User: How can a nanobody grip a mostly helical surface where acidic side chains lie among histidines and small hydrophobic patches? The target is a DUF86 domain-containing protein from Alphaproteobacteria.

Target sequence: MPSKASDPYRRLIDIRDNIRFAHSFVEGLTYEAFSGNLLVFYGVTRRLEIISEASRGLPAELKERHSHIQWSAIAGAGNVYRHDNVYRHDYEAVERRLIWGTIHERLPELLAVVEQELAGSSE

Starting nanobody: QVQLVESGGALVQPGGSLRLSCAASGFTSRILYVRWYRQAPGKEREWVAGMVVSSGYKSYEDSVKGRFTISRDDARNTVYLQMNSLKPEDTAVYYCNVLSSGEYWGQGTQVTVSS

Modelled complex:
Amino acid sequence: MPSKASDPYRRLIDIRDNIRFAHSFVEGLTYEAFSGNLLVFYGVTRRLEIISEASRGLPAELKERHSHIQWSAIAGAGNVYRHDNVYRHDYEAVERRLIWGTIHERLPELLAVVEQELAGSSE
Amino acid sequence: QVQLVESGGALVQPGGSLRLSCAASGFTSRILYVRWYRQAPGKEREWVAGMVVSSGYKSYEDSVKGRFTISRDDARNTVYLQMNSLKPEDTAVYYCNVLSSGEYWGQGTQVTVSS
Repeated sequence: MPSKASDPYRRLIDIRDNIRFAHSFVEGLTYEAFSGNLLVFYGVTRRLEIISEASRGLPAELKERHSHIQWSAIAGAGNVYRHDNVYRHDYEAVERRLIWGTIHERLPELLAVVEQELAGSSE
Repeated sequence: QVQLVESGGALVQPGGSLRLSCAASGFTSRILYVRWYRQAPGKEREWVAGMVVSSGYKSYEDSVKGRFTISRDDARNTVYLQMNSLKPEDTAVYYCNVLSSGEYWGQGTQVTVSS
């Protein structure tokens, strides 16, 4: 079982905390308010990048236990900050809608998995 | 105003069953994720079970797997925790938790498993 100091445990904590941050950033917002607020949008996309990076480092055995999660989609969801020219603000309306859907549809599913795995971890 | 009201807690013998209910009202935003937590005297509150509303995906803490079932009635906006094969270790105050436009907590319902 992973210990609190272990790499998988720390990645699970990072995922949990950053899902919570992403949800808090959009708390009470409509999609229109989210899409029109550049500060909130970049805050959320940074959370998604951290979540993606942490998820890529999770053990394969853990991912196999939770095959209903689209792990490759999670790994790709934070790529918005990986564009070479982040300052041009090239996002299409479709991409903003997809990020909104990730926050509200995919992240709750991932959070449930992370909470389950953390509840089984050694303190 | 958002309210979560738990009910169904009782004194029950080991091996018994209980069904907890959590009536949710006042939500103006979509409910995303529903959870049950519990807190035994002198212990930290611990996550017990969760259900993602959109997919119906359910997850459980290891010690309750196979004994507890989380469910939701959309029409009544009510979350349930069916608890079977109860053990003295399950004695706790059980709290309903809902993630929507924020995180909301009920006030708890006492479950006591004792012979």

Advisor: It has to cover the nonpolar patches while giving polar partners to the charges it buries. Every structure and binding outcome here comes from computation, with nothing measured. Numbering runs sequentially along each chain, without an antibody scheme, and mutations always belong to the binder.

In the starting model, the binder's Y33, R35 and W47 converge on target E115. Binder R30 pairs with target E105, while CDR2 lies along target P108, E109, A112 and Q116. This design is the initial running best.

User: What does L32V+S54N do? In CDR1, L32 rests against target H104; in CDR2, S54 has no steady partner.

Advisor: The calculation strongly disfavors it and finds no reliable pose. Valine may be too short to reach the histidine, though S54N could also contribute.

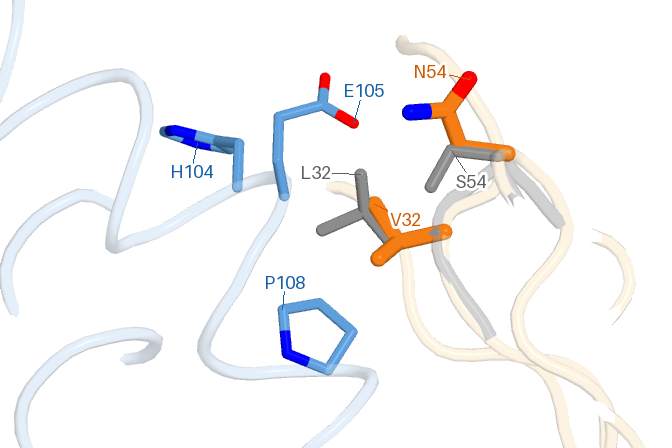
L32V+S54N laid onto the earlier pose near target H104, E105 and P108, with old side chains gray, new ones orange and target residues blue. Each close-up shows one of several predicted models, with close polar atoms joined by dashes; only those that persist from model to model count as bonds in the text.

User: And S101T+Y104R in CDR3? S101 grazes target E27 and G28, and Y104 makes no lasting contact.

Advisor: Predicted affinity increases, making this the running best. T101 packs against target E27, while binder R104 has no steady partner in this model. Added packing or positive charge near an acidic loop could explain the gain.

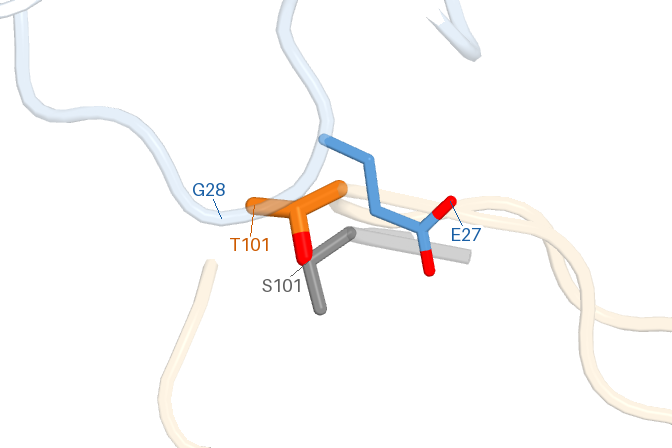
S101T beside target E27 and G28.

User: Next is Y57K+T101A. In CDR2, Y57 lies against target H68 and A112, and T101 has that E27 contact.

Advisor: This ranks better, and both mutations are carried forward. K57 keeps only the H68 contact, and A101 just brushes target E27 and G28. Reduced contact does not explain a gain, though lysine's charge may suit the acidic surface.

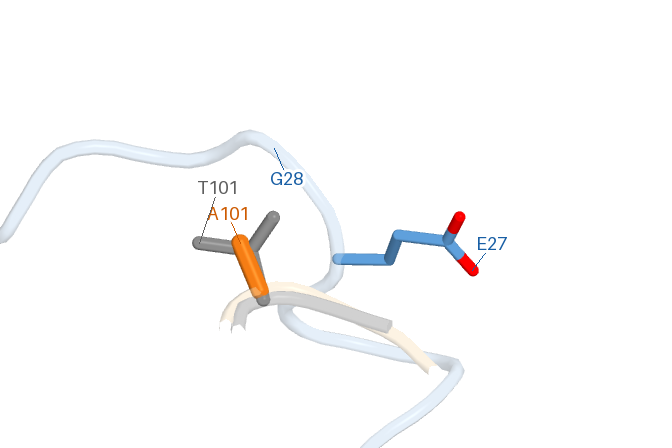
T101A near target E27 and G28.

User: What about L32F+G102E? L32 now touches target H104 and P108, and G102 in CDR3 skims target E27.

Advisor: Predicted affinity drops sharply, with no dependable placement of the binder. Phenylalanine may crowd a leucine-sized space, or the new glutamate may repel E27.

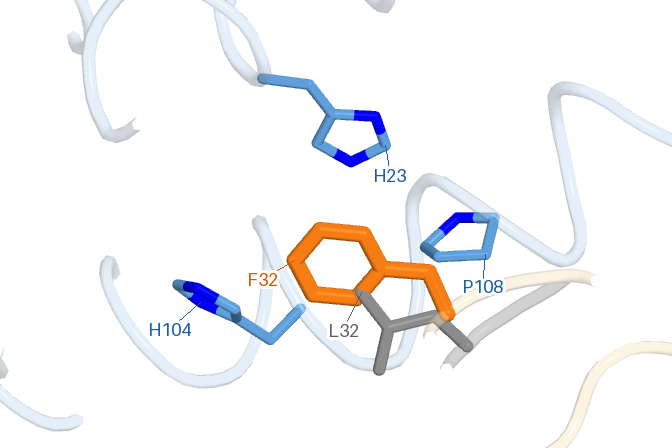
L32F among target H23, H104 and P108.

User: How does R35W+S55G fare? R35 in CDR1 forms a salt bridge with target E115, and S55 in CDR2 hydrogen-bonds to target E109.

Advisor: It ranks far worse, and the complex becomes uncertain. Neither new side chain can reproduce those interactions, so two target carboxylates probably lose a partner at once.

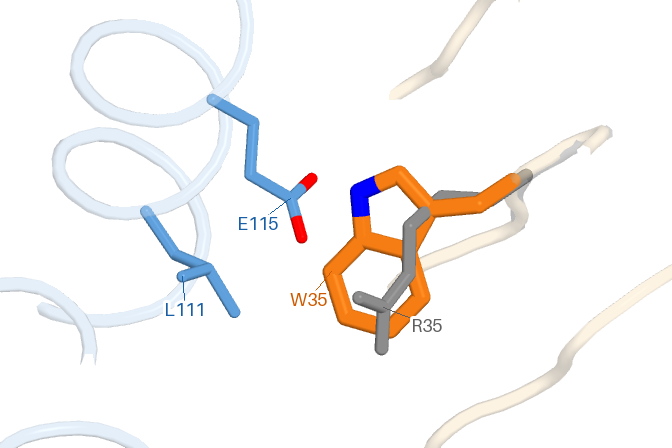
R35W laid onto the earlier pose near target L111 and E115.

User: Consider L32N+R104L. L32 covers target H104 and P108, and in the current model binder R104 forms a salt bridge with target E27.

Advisor: The pair is computed to be highly unfavorable, without a trustworthy pose. It makes a hydrophobic contact polar and removes a charge pair; either could be costly.

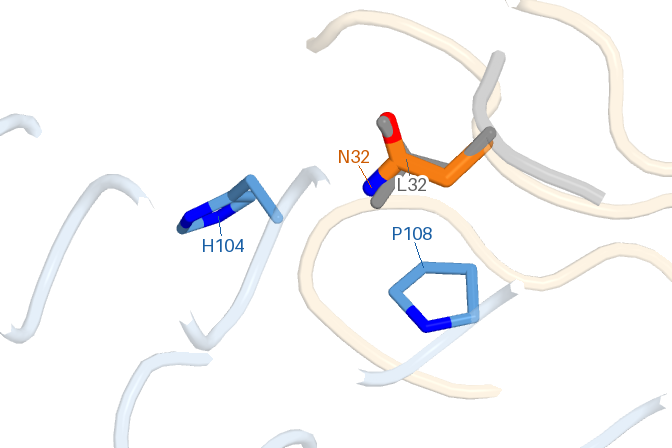
L32N next to target H104 and P108.

User: What happens with S54K+A101S? S54 only brushes target E105 and E109, as A101 does target E27 and G28.

Advisor: The variant is predicted to bind more tightly and becomes the running best. K54 forms a salt bridge with E105. The restored S101 packs on E27 and hydrogen-bonds to the G28 backbone. Both turn a marginal contact into a specific polar one, so both plausibly help.

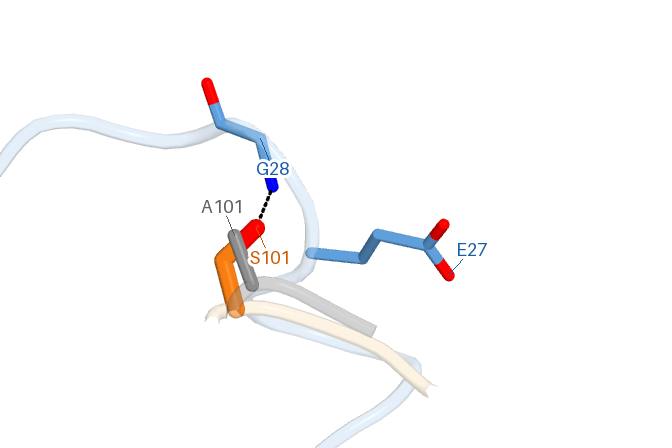
A101S at target E27 and G28.

User: Then K57Y+E103D? K57 leans on target H68, and E103 in CDR3 pairs with target R20.

Advisor: Predicted affinity decreases. Y57 touches target H68, A112 and V113 and hydrogen-bonds to Q116, and binder E61 gains contact with target A119. However, D103 has no steady partner. Aspartate seems too short to reach R20, and losing lysine's charge may add to the cost.

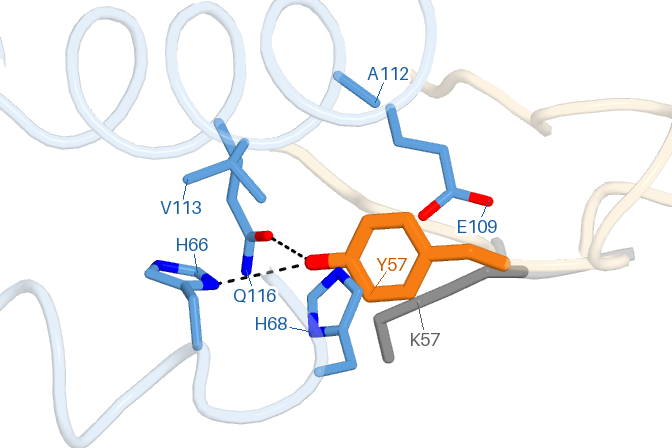
K57Y among target H68, A112, V113 and Q116.

User: How about R30Y+K57Q? R30 in CDR1 makes a salt bridge with target E105, and K57 contacts target H68.

Advisor: The calculation disfavors this heavily. Y30 finds no stable contact, and binder S55 loses its hydrogen bond to target E109. Q57 packs against and hydrogen-bonds to H68, and binder E61 meets target A119. Those additions apparently cannot offset removing two positive charges facing an acidic surface.

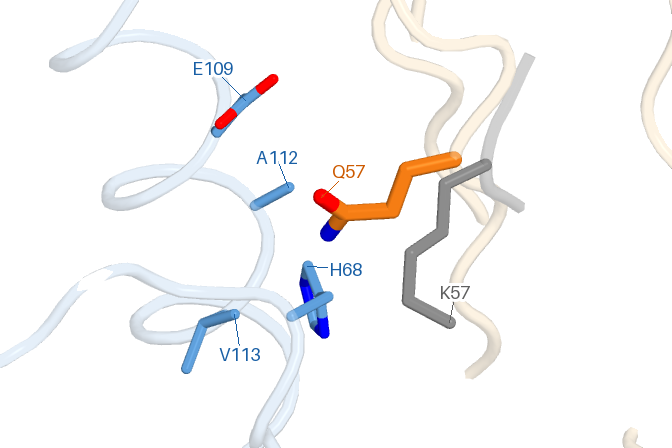
K57Q near target H68, E109 and A112.

User: What of Y33S+L99F? Y33 in CDR1 packs on target L111, A112 and E115 and hydrogen-bonds to E115. L99 in CDR3 sits against target H23.

Advisor: It is predicted to bind much more weakly, with no convincing pose. Serine probably leaves a gap where the ring sat, and phenylalanine may fit poorly against H23.

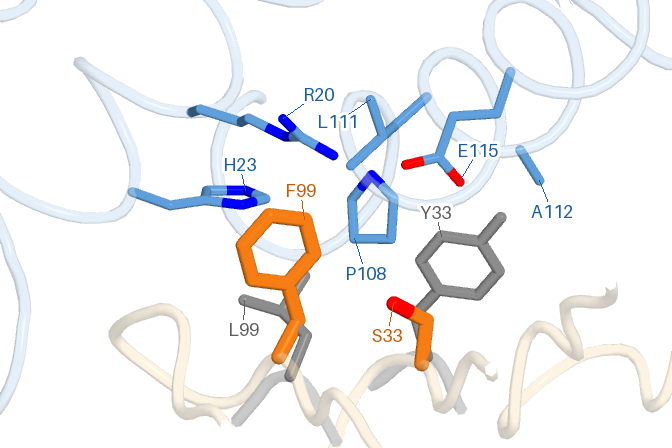
Y33S+L99F near target H23, L111, A112 and E115.

User: And Y33F+S101K? Y33 offers its hydroxyl to target E115, while S101 touches target E27 and bonds to the G28 backbone.

Advisor: This ranks far below the running best, and its binding mode is unresolved. The ring remains, so the missing hydroxyl may matter, but a long lysine could equally disturb the contact with the target loop.

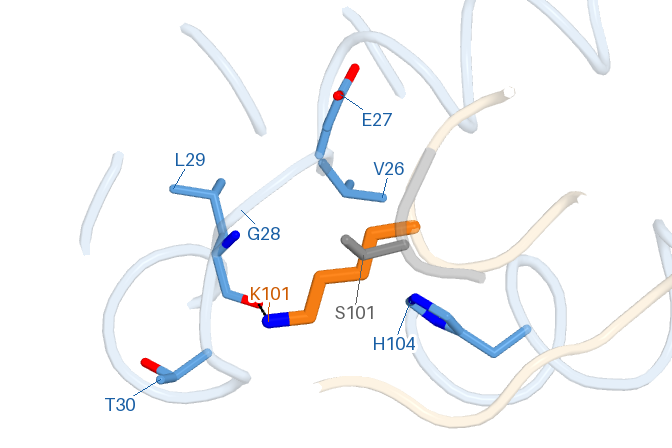
S101K beside target E27 and G28.

User: Next comes R35P+G102A. R35 pairs with target E115 but also lies near the like-charged target R20. G102 is at the edge of target E27.

Advisor: Predicted affinity falls steeply, and no reliable complex emerges. Any relief of repulsion from R20 seems outweighed: proline removes the salt bridge and may distort the binder's strand, while alanine may restrict CDR3.

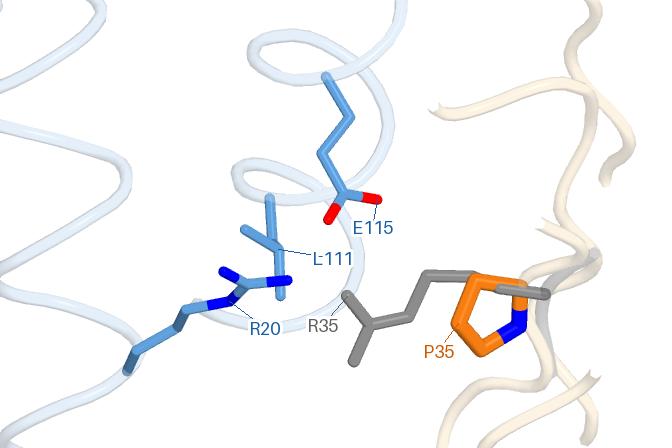
R35P laid onto the earlier pose near target R20, L111 and E115.

User: What about L99V+G102K, where L99 contacts target H23 and G102 lightly meets target E27?

Advisor: It is strongly disfavored by the calculation, and the pose is uncertain. Lysine might complement E27, but the loop may need glycine's flexibility, or valine may fall short of H23.

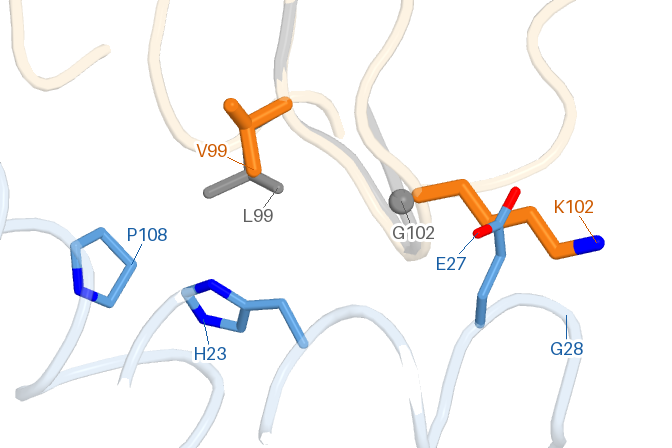
L99V+G102K laid onto the earlier pose near target H23, E27 and G28.

User: How does K54Y+K57Y compare? K54 pairs with target E105, and K57 rests on target H68.

Advisor: It ranks much worse. Y54 packs on E105 without a salt bridge, Y57 touches target H68 and A112, and the binder's framework Y37 loses its hydrogen bond to target E115. Aromatic packing appears a poor substitute for positive charge here.

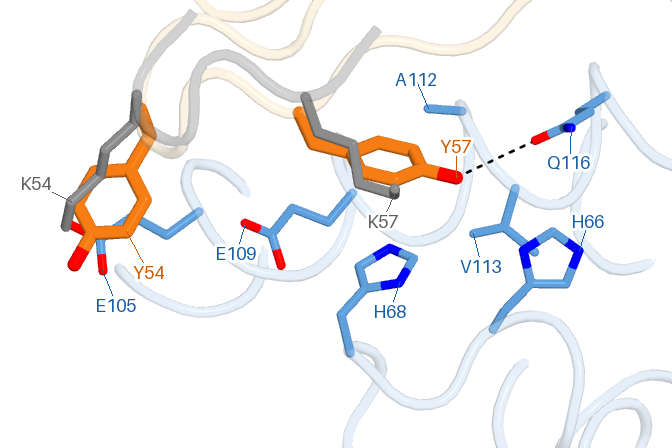
K54Y+K57Y near target H68, E105, E109 and A112.

User: What does R30K+Y33F do? R30 pairs with target E105, and Y33 both packs on and hydrogen-bonds to target E115.

Advisor: Though conservative, the pair is computed to be very unfavorable and yields no credible pose. Y33F is shared with another poorly ranked variant, which points toward the hydroxyl, although lysine may also pair less well than arginine.

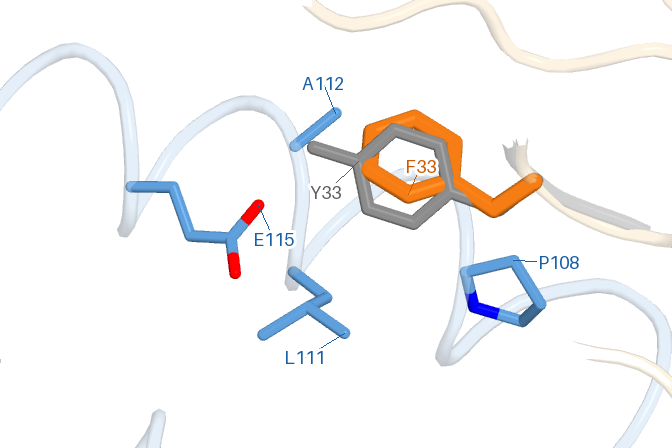
Y33F laid onto the earlier pose near target L111, A112 and E115.

User: And Y33L+G102N? Y33 spans target L111, A112 and E115, while G102 hardly touches target E27.

Advisor: Much weaker binding is predicted, with the placement in doubt. Leucine cannot hydrogen-bond to E115, and asparagine may constrain the loop. Both positions recur in poorly ranked variants, so the cause stays ambiguous.

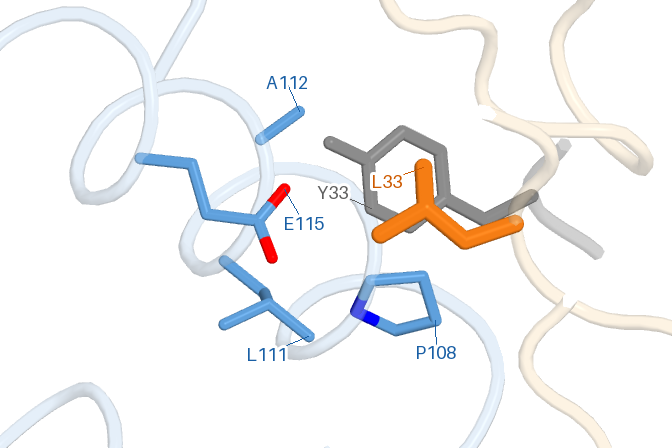
Y33L beside target L111, A112 and E115.

User: What about S55R+S59T in CDR2? S55 hydrogen-bonds to target E109, and S59 lies against target Q116.

Advisor: Predicted affinity decreases. R55 packs on E109 and forms a salt bridge with it, and T59 keeps the Q116 contact. These contacts do not account for the decline, but they caution against assuming that every added charge pair helps.

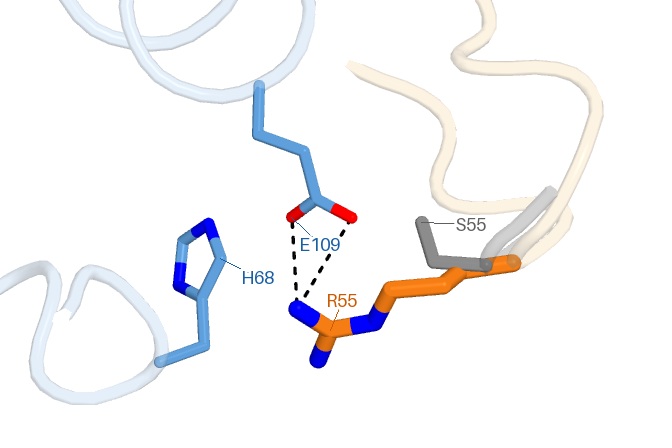
S55R near target H68 and E109.

User: How does L99E+S101F fare? L99 packs against target H23, and S101 engages target E27 and the G28 backbone.

Advisor: The calculation disfavors it by a wide margin and settles on no reliable pose. Glutamate puts charge into a hydrophobic contact, and phenylalanine exchanges a small hydrogen-bond donor for bulk. Either might disrupt CDR3's fit.

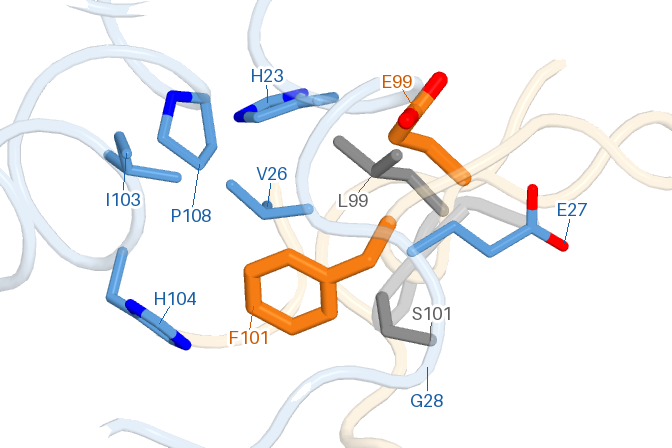
L99E+S101F near target H23, E27 and G28.

User: Which design is best overall, and what does this target want?

Advisor: The best carries S54K+Y57K+Y104R, with position 101 back at serine. It ranks far better than the start and has a confidently predicted interface.

Final sequence: QVQLVESGGALVQPGGSLRLSCAASGFTSRILYVRWYRQAPGKEREWVAGMVVKSGKKSYEDSVKGRFTISRDDARNTVYLQMNSLKPEDTAVYYCNVLSSGERWGQGTQVTVSS

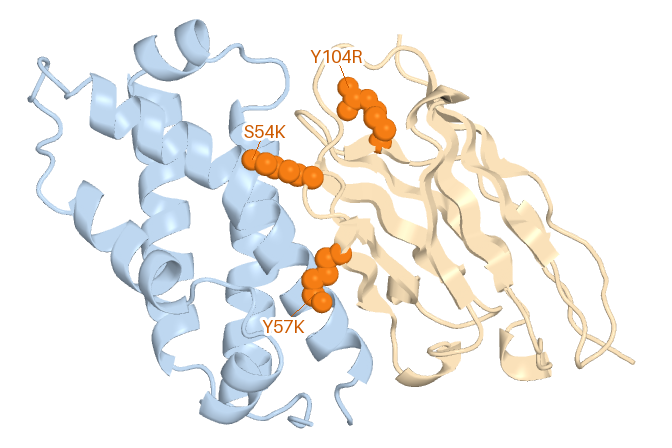
The final complex, with the target pale blue, the binder pale orange and side chains differing from the start as orange spheres.

The predictions favor surrounding target E115 with polar partners: binder Y33, R35, Y37 and W47, with Y33 and W47 also covering the neighboring helix surface. They favor leucines at binder positions 32 and 99, against target H104 and P108 and against target H23, respectively.

Around this core, they favor binder R30 and K54 facing target E105, binder R104 facing target E27, and binder K57 beside target H68. Binder E103 supplies the reach to pair with target R20. Small residues suit the remaining binder sites: serine at 55 for target E109, at 59 for target Q116 and at 101 for the target G28 backbone, plus glycine at 102.

The calculations argue against removing partners of E115, resizing the leucines or making them polar, trading the positive charges for aromatic rings, and putting large side chains at 101 or anything but glycine at 102. Because every variant changes two residues, these preferences for individual positions remain inferences.